# Substitutions in a minibinder designed against a TonB family protein

The target was a TonB family protein from Sphingomonadaceae, possibly a single domain of it.

Target sequence: MVRVTFSVEVNGRVSRCRVGRSSGIPELDTLTCNLIEQRFRFRPSTDPVGRAIADEVEYEHEWTVNRR

Starting binder sequence: SNSNYDREDVRKMIRIFWKVIEDNEEDVERVIKNPGDEELFRPVFEKMVAQAEREMKEQGISDAYKDLMAQMIRFYLRPPVNAAAAQQ

A model of the two together, with the target as the first chain:
């Protein structure tokens, strides 16, 4: 489990991904943020008058590794 | 669970992962542009996983990481969050 927080920009892309709870493997934490920033797309959040606004999202991801 | 994975093996695996993405750029773009097309996704995914597994074996990386590599490739091709599903 790795928990991250990132910003959803007004164009729906992700920026400023940062680790909140490490998976225990820093390189995997960094990869998680890189994948999210490259591949996640959101519908932008809107204010009460319908204008797109930046928003902040918390996301958890589980990487599964088989051990003998 | 074990939090003390070999960080050098993980670094090598991540380098292999990015190389596999780059080596298959044209197929990756086709998959990305056609979400939900299982007949396109499946052979591209299987080819990329097979390439990655061969390269991991060549570098002596444990078979224990095979499922992780496949998960990373699937994440790139089919992110668990996209515009149509993630906001709901």
């Amino acid at each position: 489990m790795v928990r991250v927080t990132f910003s959803v920009e007004v164009n729906g892309r992700v920026s400023r991904c940062r680790v909140g709870r490490s998976s225990g493997i820093p390189e995997l934490d960094t990869l998680t943020c890189n994948l999210i920033e490259q591949r996640f797309r959101f519908r932008p959040s809107t204010d009460p008058v319908g204008r797109a606004i930046a928003d902040e999202v918390e996301y958890e991801h589980e990487w599964t590794v088989n051990r003998r | 669970s074990n939090s003390n994975y070999d960080r050098e093996d993980v670094r090598k695996m991540i380098r292999i992962f990015w190389k596999v993405i780059e080596d298959n750029e044209e197929d990756v773009e086709r998959v990305i542009k056609n979400p939900g097309d299982e007949e396109l996704f499946r052979p591209v995914f299987e080819k990329m996983v097979a390439q990655a597994e061969r390269e991991m074996k060549e570098q002596g990386i444990s078979d224990a990481y095979k499922d992780l590599m496949a998960q990373m490739i699937r994440f790139y091709l089919r992110p668990p969050v996209n515009a149509a599903a993630a906001q709901q």

All structures and binding effects described here were computational predictions, not measurements.

## 1. M72A, F75Y and A83G

Put simply, M72A, F75Y and A83G were predicted to make the starting binder stick much less tightly, so it remained the current lead. In binder helix 3, A72 kept target W63 but no longer reached L31, while Y75 kept target F40 and H61 but lost L35 and W63. Loop residue G83 only grazed the target. A shortened side chain and an added hydroxyl probably both suited this hydrophobic surface poorly.

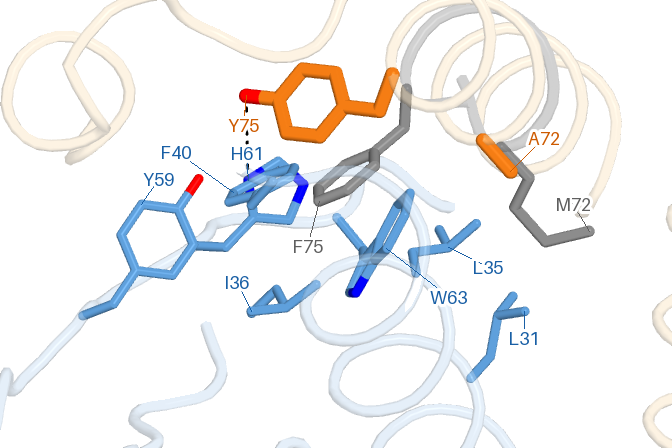
F75Y and M72A near target L31, L35, F40, H61 and W63, with old side chains gray, new ones orange and target residues blue. In every panel, a dashed line is a polar contact in that particular model; only those that persist from model to model count as bonds in the text.

## 2. I14V and Q87R

The predicted effect of I14V and Q87R on binding was neutral, and neither was kept. In binder helix 1, the smaller V14 gave up target E27 but retained hydrophobic contact with L31. In the C-terminal loop, R87 exchanged contact with target R43 for a backbone hydrogen bond to D55. These changes were either minor or offset one another.

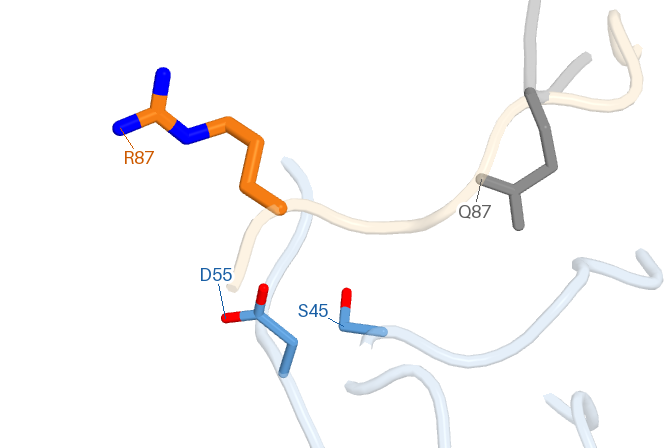
Q87R with target S45 and D55, the old binder superimposed on the new pose.

## 3. Y5L and A83G

Computed against the current lead, Y5L and A83G were positive for binding, and this design became the current lead. In the binder's N-terminal loop, Y5 had touched target I25, whereas L5 lay against both I25 and V65, an aliphatic pair well matched to leucine. A83 had only brushed target F42, but G83 formed a backbone-to-backbone hydrogen bond with R41, perhaps helped by glycine's flexibility. Either substitution could have supplied the gain.

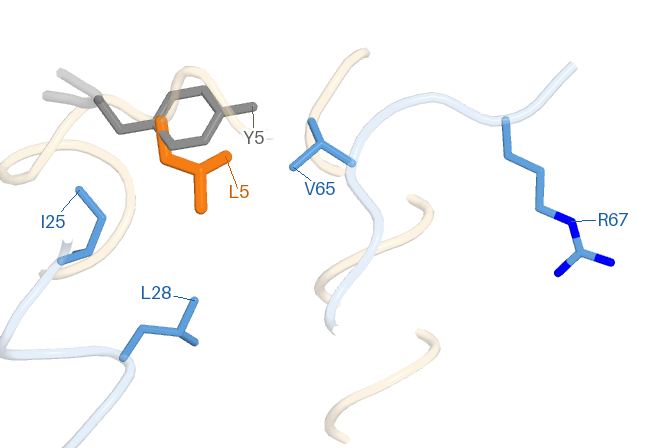
Y5L beside target I25, L28, V65 and R67.

## 4. A64E and L68P

Together, A64E and L68P were predicted to make the binder hold the target far less tightly, and both were dropped. Within binder helix 3, position 64 stayed at the margin of the interface, while P68 touched target V65 instead of W63. Proline lacks the amide hydrogen that a helix needs, so distortion of this helix was a plausible cause.

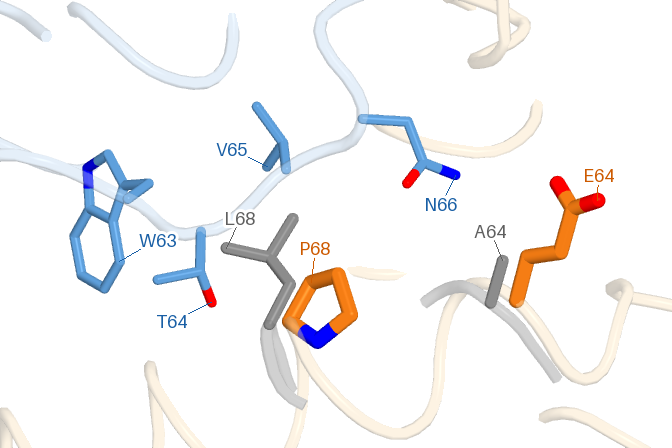
L68P and A64E with target W63, T64, V65 and N66.

## 5. L5F and L68S

The modelled effect of L5F and L68S on binding was negative, leaving the current lead in place. Binder F5 kept target I25 and V65 and extended to L28, W63 and T64. Binder S68 traded hydrophobic contact with target W63 for a hydrogen bond to the T64 backbone, and binder Q71 stopped resting against T64. New backbone hydrogen bonds elsewhere and the broader reach of F5 apparently did not make up for the lost leucine.

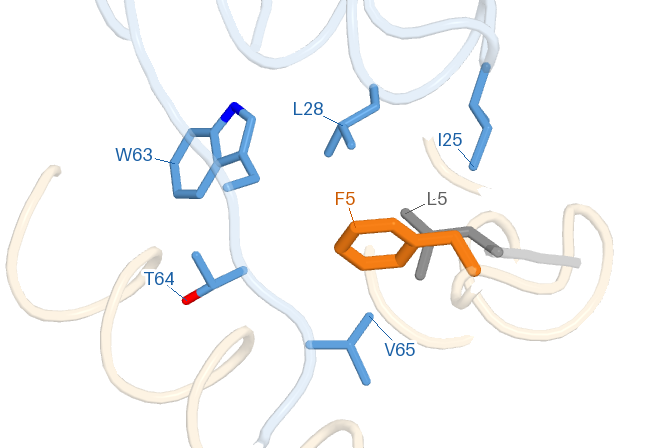
L5F among target I25, L28, W63, T64 and V65.

## 6. W18F, L77Q and P80I

Relative to the current lead, W18F, L77Q and P80I were computed to be strongly negative for binding and were discarded. In binder helix 1, F18 retained target L31 but lost L35 and Q38, and in helix 3, Q77 lost a faint contact with target R39. Loop residue I80 reached beyond target F40 to F42 and Y59, and new backbone hydrogen bonds formed with R41 and R43. However, binder V81 left target F40 and F42, and binder Y76 lost its backbone bond to R39. The smaller ring and the rearranged loop may each have contributed.

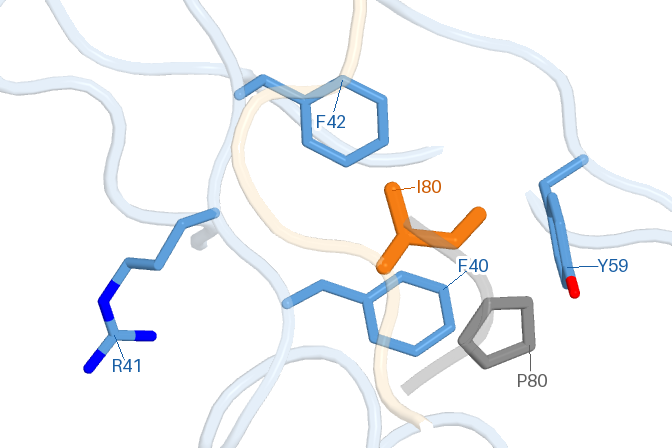
P80I with target F40, R41, F42 and Y59.

## 7. R11K, P80I and A85G

In short, R11K, P80I and A85G were expected to make the binder stick less tightly, and none was retained. In binder helix 1, K11 still touched target E27 but lacked the arginine's salt bridge. I80 kept target F40, while G85 lost its light contacts. Binder V81 again left target F40 and F42, and binder G83 lost its bond to R41. The repeated displacement of V81 suggested that the rigid P80 helped position the loop.

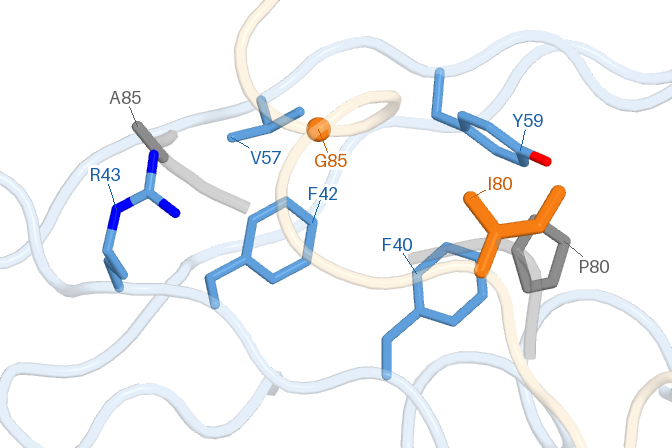
P80I and A85G near target F40, F42, R43 and Y59.

## 8. E29R and A85L

E29R and A85L had a neutral effect on predicted binding and were not carried forward. Position 29 in binder helix 1 made no lasting target contact with either charge. In the loop, L85 lay against target R43, which alanine had only skimmed. Binder D67 gained a salt bridge to target R67 and binder A86 a backbone bond to R43, while binder W18 lost target L35. These additions at the periphery brought no evident net benefit.

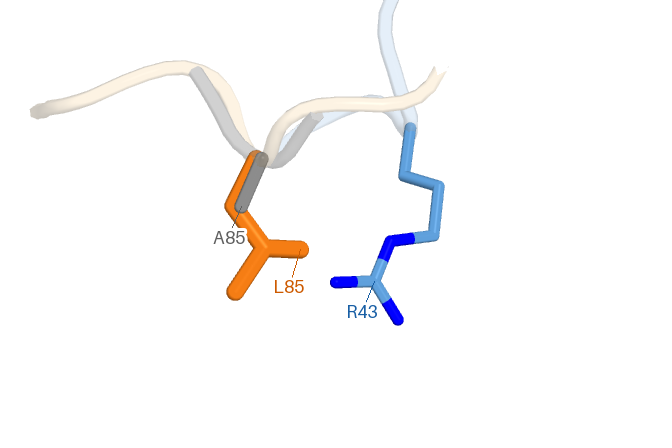
A85L next to target R43.

## 9. R7F and N82A

Compared with the current lead, R7F and N82A gave a negative computed outcome and were set aside. In binder helix 1, R7 had touched target P26 and formed a salt bridge with E27. F7 contacted I25 and P26 but could not pair with the acid. Since N82A removed only a marginal loop contact with target R41, the missing salt bridge was the likelier explanation.

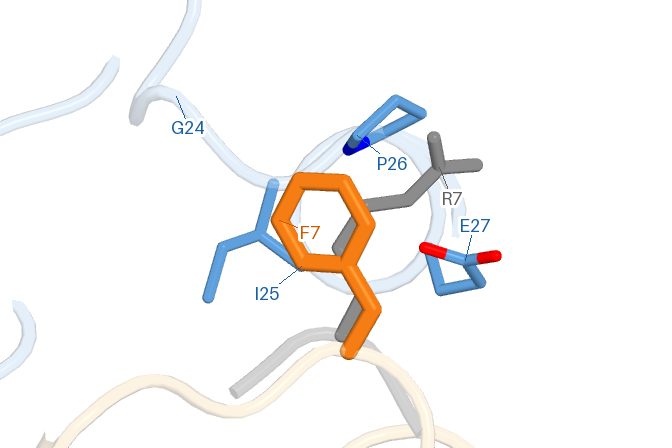
R7F with target G24, I25, P26 and E27.

## 10. I32G and F75N

Put simply, I32G and F75N made the binder stick much less tightly in the model, and the current lead stood. G32, in binder helix 1, lost nearly all contact with target R39. N75 kept target L35 and hydrogen-bonded to H61 but gave up F40 and W63. Binder F17 and W18 also lost target L35. As in design 1, a more polar residue at position 75 appeared to fit this aromatic cluster poorly, although glycine may also have weakened helix 1.

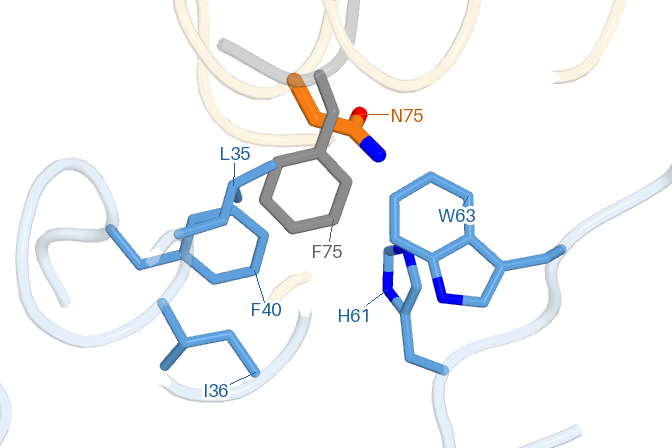
F75N amid target L35, I36, F40, H61 and W63.

## 11. S1E, Y76F and V81S

The predicted effect of S1E, Y76F and V81S was strongly negative, so they were dropped. Binder position 1 stayed clear of the target, and F76 in helix 3 preserved the tyrosine's contacts with target L35 and R39. S81, however, lost valine's contacts with target F40 and F42 and its backbone bond to R41. The binder's G83 bond to R41 and W18 contact with L35 also disappeared. This pointed to V81 as a hydrophobic anchor for the loop, although V81S was not tested alone.

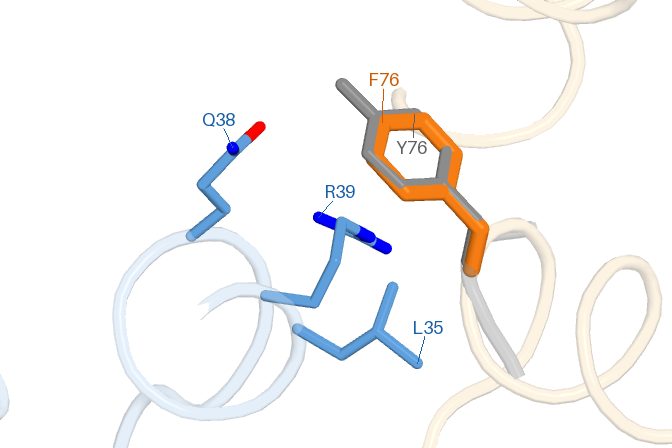
Y76F beside target L35, Q38 and R39.

## 12. I14H and G83W

Computed against the current lead, I14H and G83W were markedly negative for binding, and neither was adopted. Binder H14 kept target L31 and lost E27, just as valine had in the neutral design 2. Binder W83 retained the backbone bond to target R41 and added contacts with F42 and R43. The contacts therefore did not explain the decline. A polar ring beside target L31, or strain from a bulky loop residue, remained possible causes.

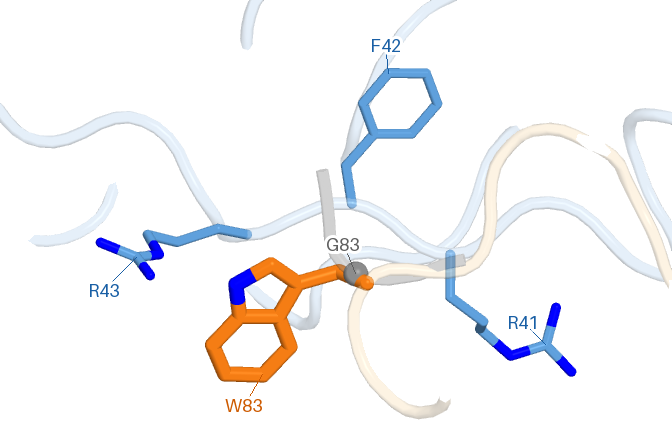
G83W with target R41, F42 and R43.

## 13. L68T, Y76E and V81R

L68T, Y76E and V81R were predicted to loosen the binder's hold greatly and were discarded. Binder T68 kept target W63 and added hydrogen bonds to T64, while E76 formed a salt bridge with target R39 at the expense of L35 and the backbone bond. R81 lost valine's contacts with target F40, R41 and F42. Binder L5 and G83 also lost their partners. New polar contacts, including others at target N66 and R67, seemed a poor exchange for these hydrophobic anchors.

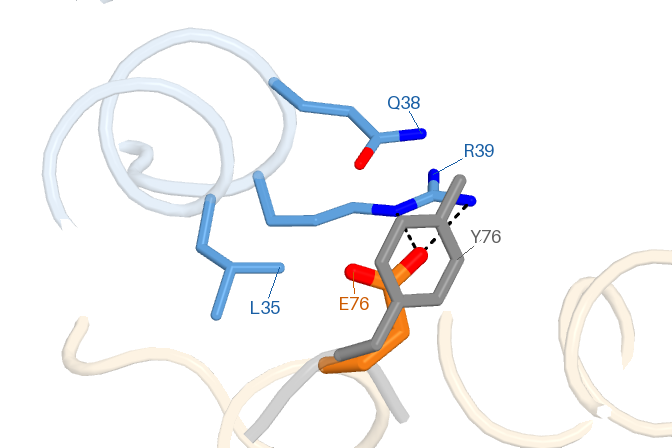
Y76E near target L35, Q38 and R39.

## 14. L77Y, A84V and A86V

The effect of L77Y, A84V and A86V on modelled binding was negative, and the current lead was unchanged. Binder Y77, like leucine, only brushed target R39. In the loop, V84 lost the backbone bond to target R43 and V86 lost contact with F42, which binder A85 took up instead. The branched valines may have kept the loop from lying closely along the target.

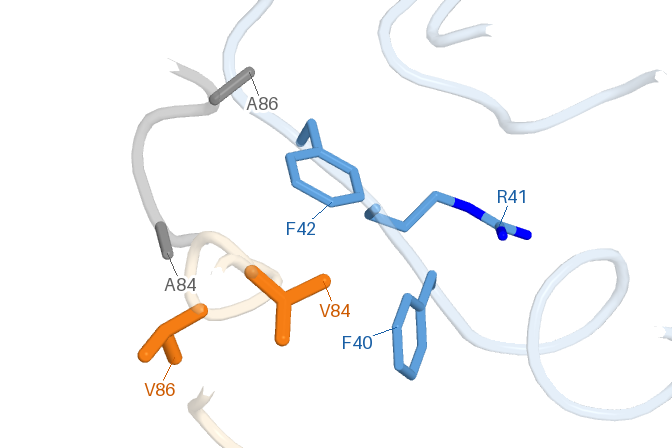
A86V and A84V with target F40, R41 and F42, the old binder superimposed on the new pose.

## 15. Q71F and M72E

Against the current lead, Q71F and M72E were computed to be strongly negative and were not kept. In binder helix 3, F71 touched target H61 and W63 but lost glutamine's hydrogen bonds to the T64 backbone and side chain. E72 kept target L31 and hydrogen-bonded to H61, but both it and binder F75 lost W63. Removing those T64 bonds while placing a charge in a hydrophobic patch probably accounted for the decline.

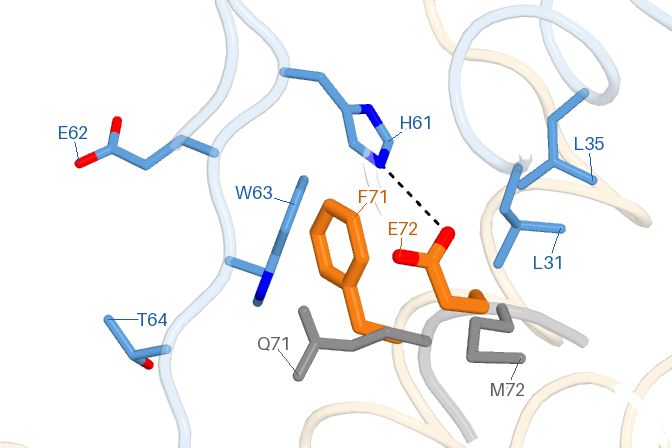
Q71F and M72E with target L31, H61, W63 and T64.

## 16. N2L, V10I and F17L

Put simply, N2L, V10I and F17L were predicted to make the binder stick more tightly, and this design became the current lead. N2 had made no stable contact, whereas L2 in the binder's N-terminal loop rested against target W63. In helix 1, I10 maintained contact with target I25, and L17 kept L31 but lost L35. Binder W18 also lost target L35, while binder F75 gained I36. Extra hydrophobic cover for W63 was a plausible source of the gain, though no substitution was isolated.

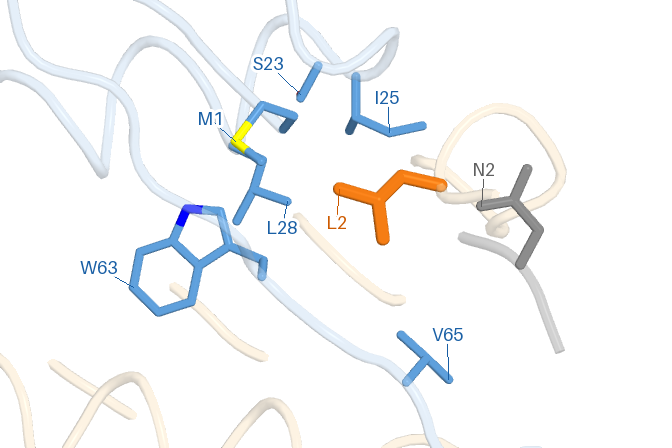
N2L near target I25, L28, W63 and V65, the old binder superimposed on the new pose.

## 17. Y76Q and A86E

The expected effect of Y76Q and A86E on binding was strongly negative, so both were dropped. Binder Q76 preserved the contacts with target L35 and R39, including the backbone bond. A86 had nestled against target V8 and F42, but E86 made no lasting contact, and binder A84 lost its backbone bond to target R43. A charge at this hydrophobic spot may have released the end of the loop. Losing the aromatic ring at position 76 could also have mattered.

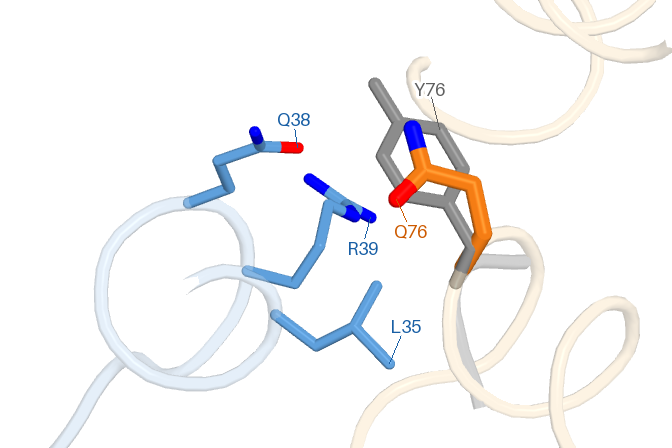
Y76Q with target L35, Q38 and R39.

## 18. R7H, I32R and L68I

Computed against the current lead, R7H, I32R and L68I were negative for binding and were set aside. Binder H7 kept target I25 but lost P26 and the E27 salt bridge. Binder R32 still touched target R39 but brought like charges together. Binder I68 retained target W63 and added L28. The two electrostatic changes offered the simplest explanation, consistent with the loss of the same salt bridge in design 9.

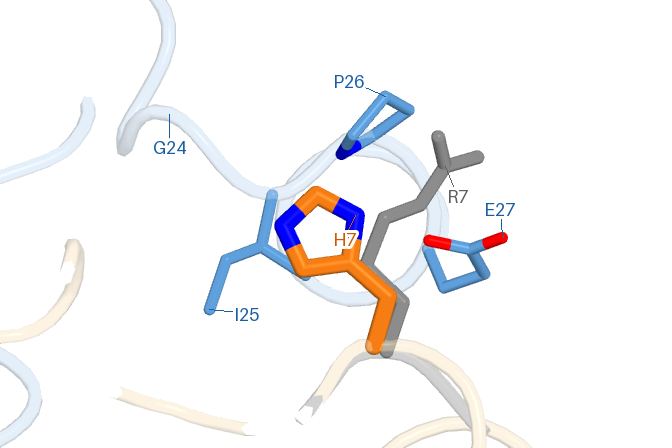
R7H beside target G24, I25, P26 and E27.

## 19. S3M, I32E and P80V

In the model, S3M, I32E and P80V made the binder stick less tightly, and none was kept. Binder M3 lost serine's faint contacts with target S23 and I25. Binder E32 stayed against target R39 and added a salt bridge. V80 only grazed target F40, and binder A84 lost its backbone bond to R43. As in designs 6 and 7, replacing P80 coincided with disturbed loop contacts, which may have outweighed the new charge pair.

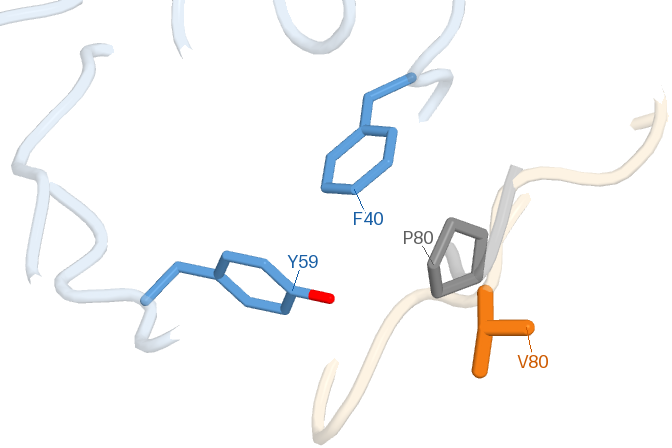
P80V near target F40 and Y59.

## The final design and what the predictions favored

Design 16 was the best overall, carrying N2L, Y5L, V10I, F17L and A83G. It was predicted to bind far better than the starting binder, and its interface was modelled with confidence.

Final binder sequence: SLSNLDREDIRKMIRILWKVIEDNEEDVERVIKNPGDEELFRPVFEKMVAQAEREMKEQGISDAYKDLMAQMIRFYLRPPVNGAAAQQ

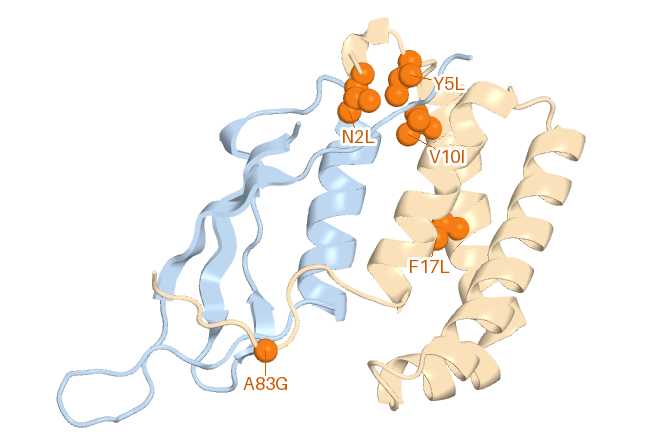
The final complex, with the target pale blue, the binder pale orange and side chains that differ from the start as orange spheres.

Because substitutions were always combined, preferences at single positions remained inferences. The predictions favored a hydrophobic center, with binder F75 against target L35, I36, F40, H61 and W63, and binder L2, L68 and M72 also covering W63. Aliphatic binder residues at 5, 10, 14 and 17 suited target I25, V65 and L31, alongside the large ring of binder W18. Binder I32 and Y76 lay against target R39.

The favored polar contacts were salt bridges from binder R7 and R11 to target E27, and hydrogen bonds from binder Q71 to target T64. In the binder's C-terminal loop, the predictions favored a rigid P80, a hydrophobic V81 against target F40 and F42, and small residues at 83, 84 and 86. G83 and A84 formed backbone bonds to target R41 and R43, while A86 met V8 and F42.

The predictions disfavored polar or charged replacements at the hydrophobic anchors, proline within helix 3, loss of either arginine at target E27, and bulk at binder positions 83, 84 and 86. New hydrogen bonds or salt bridges did not rescue designs that gave up these features.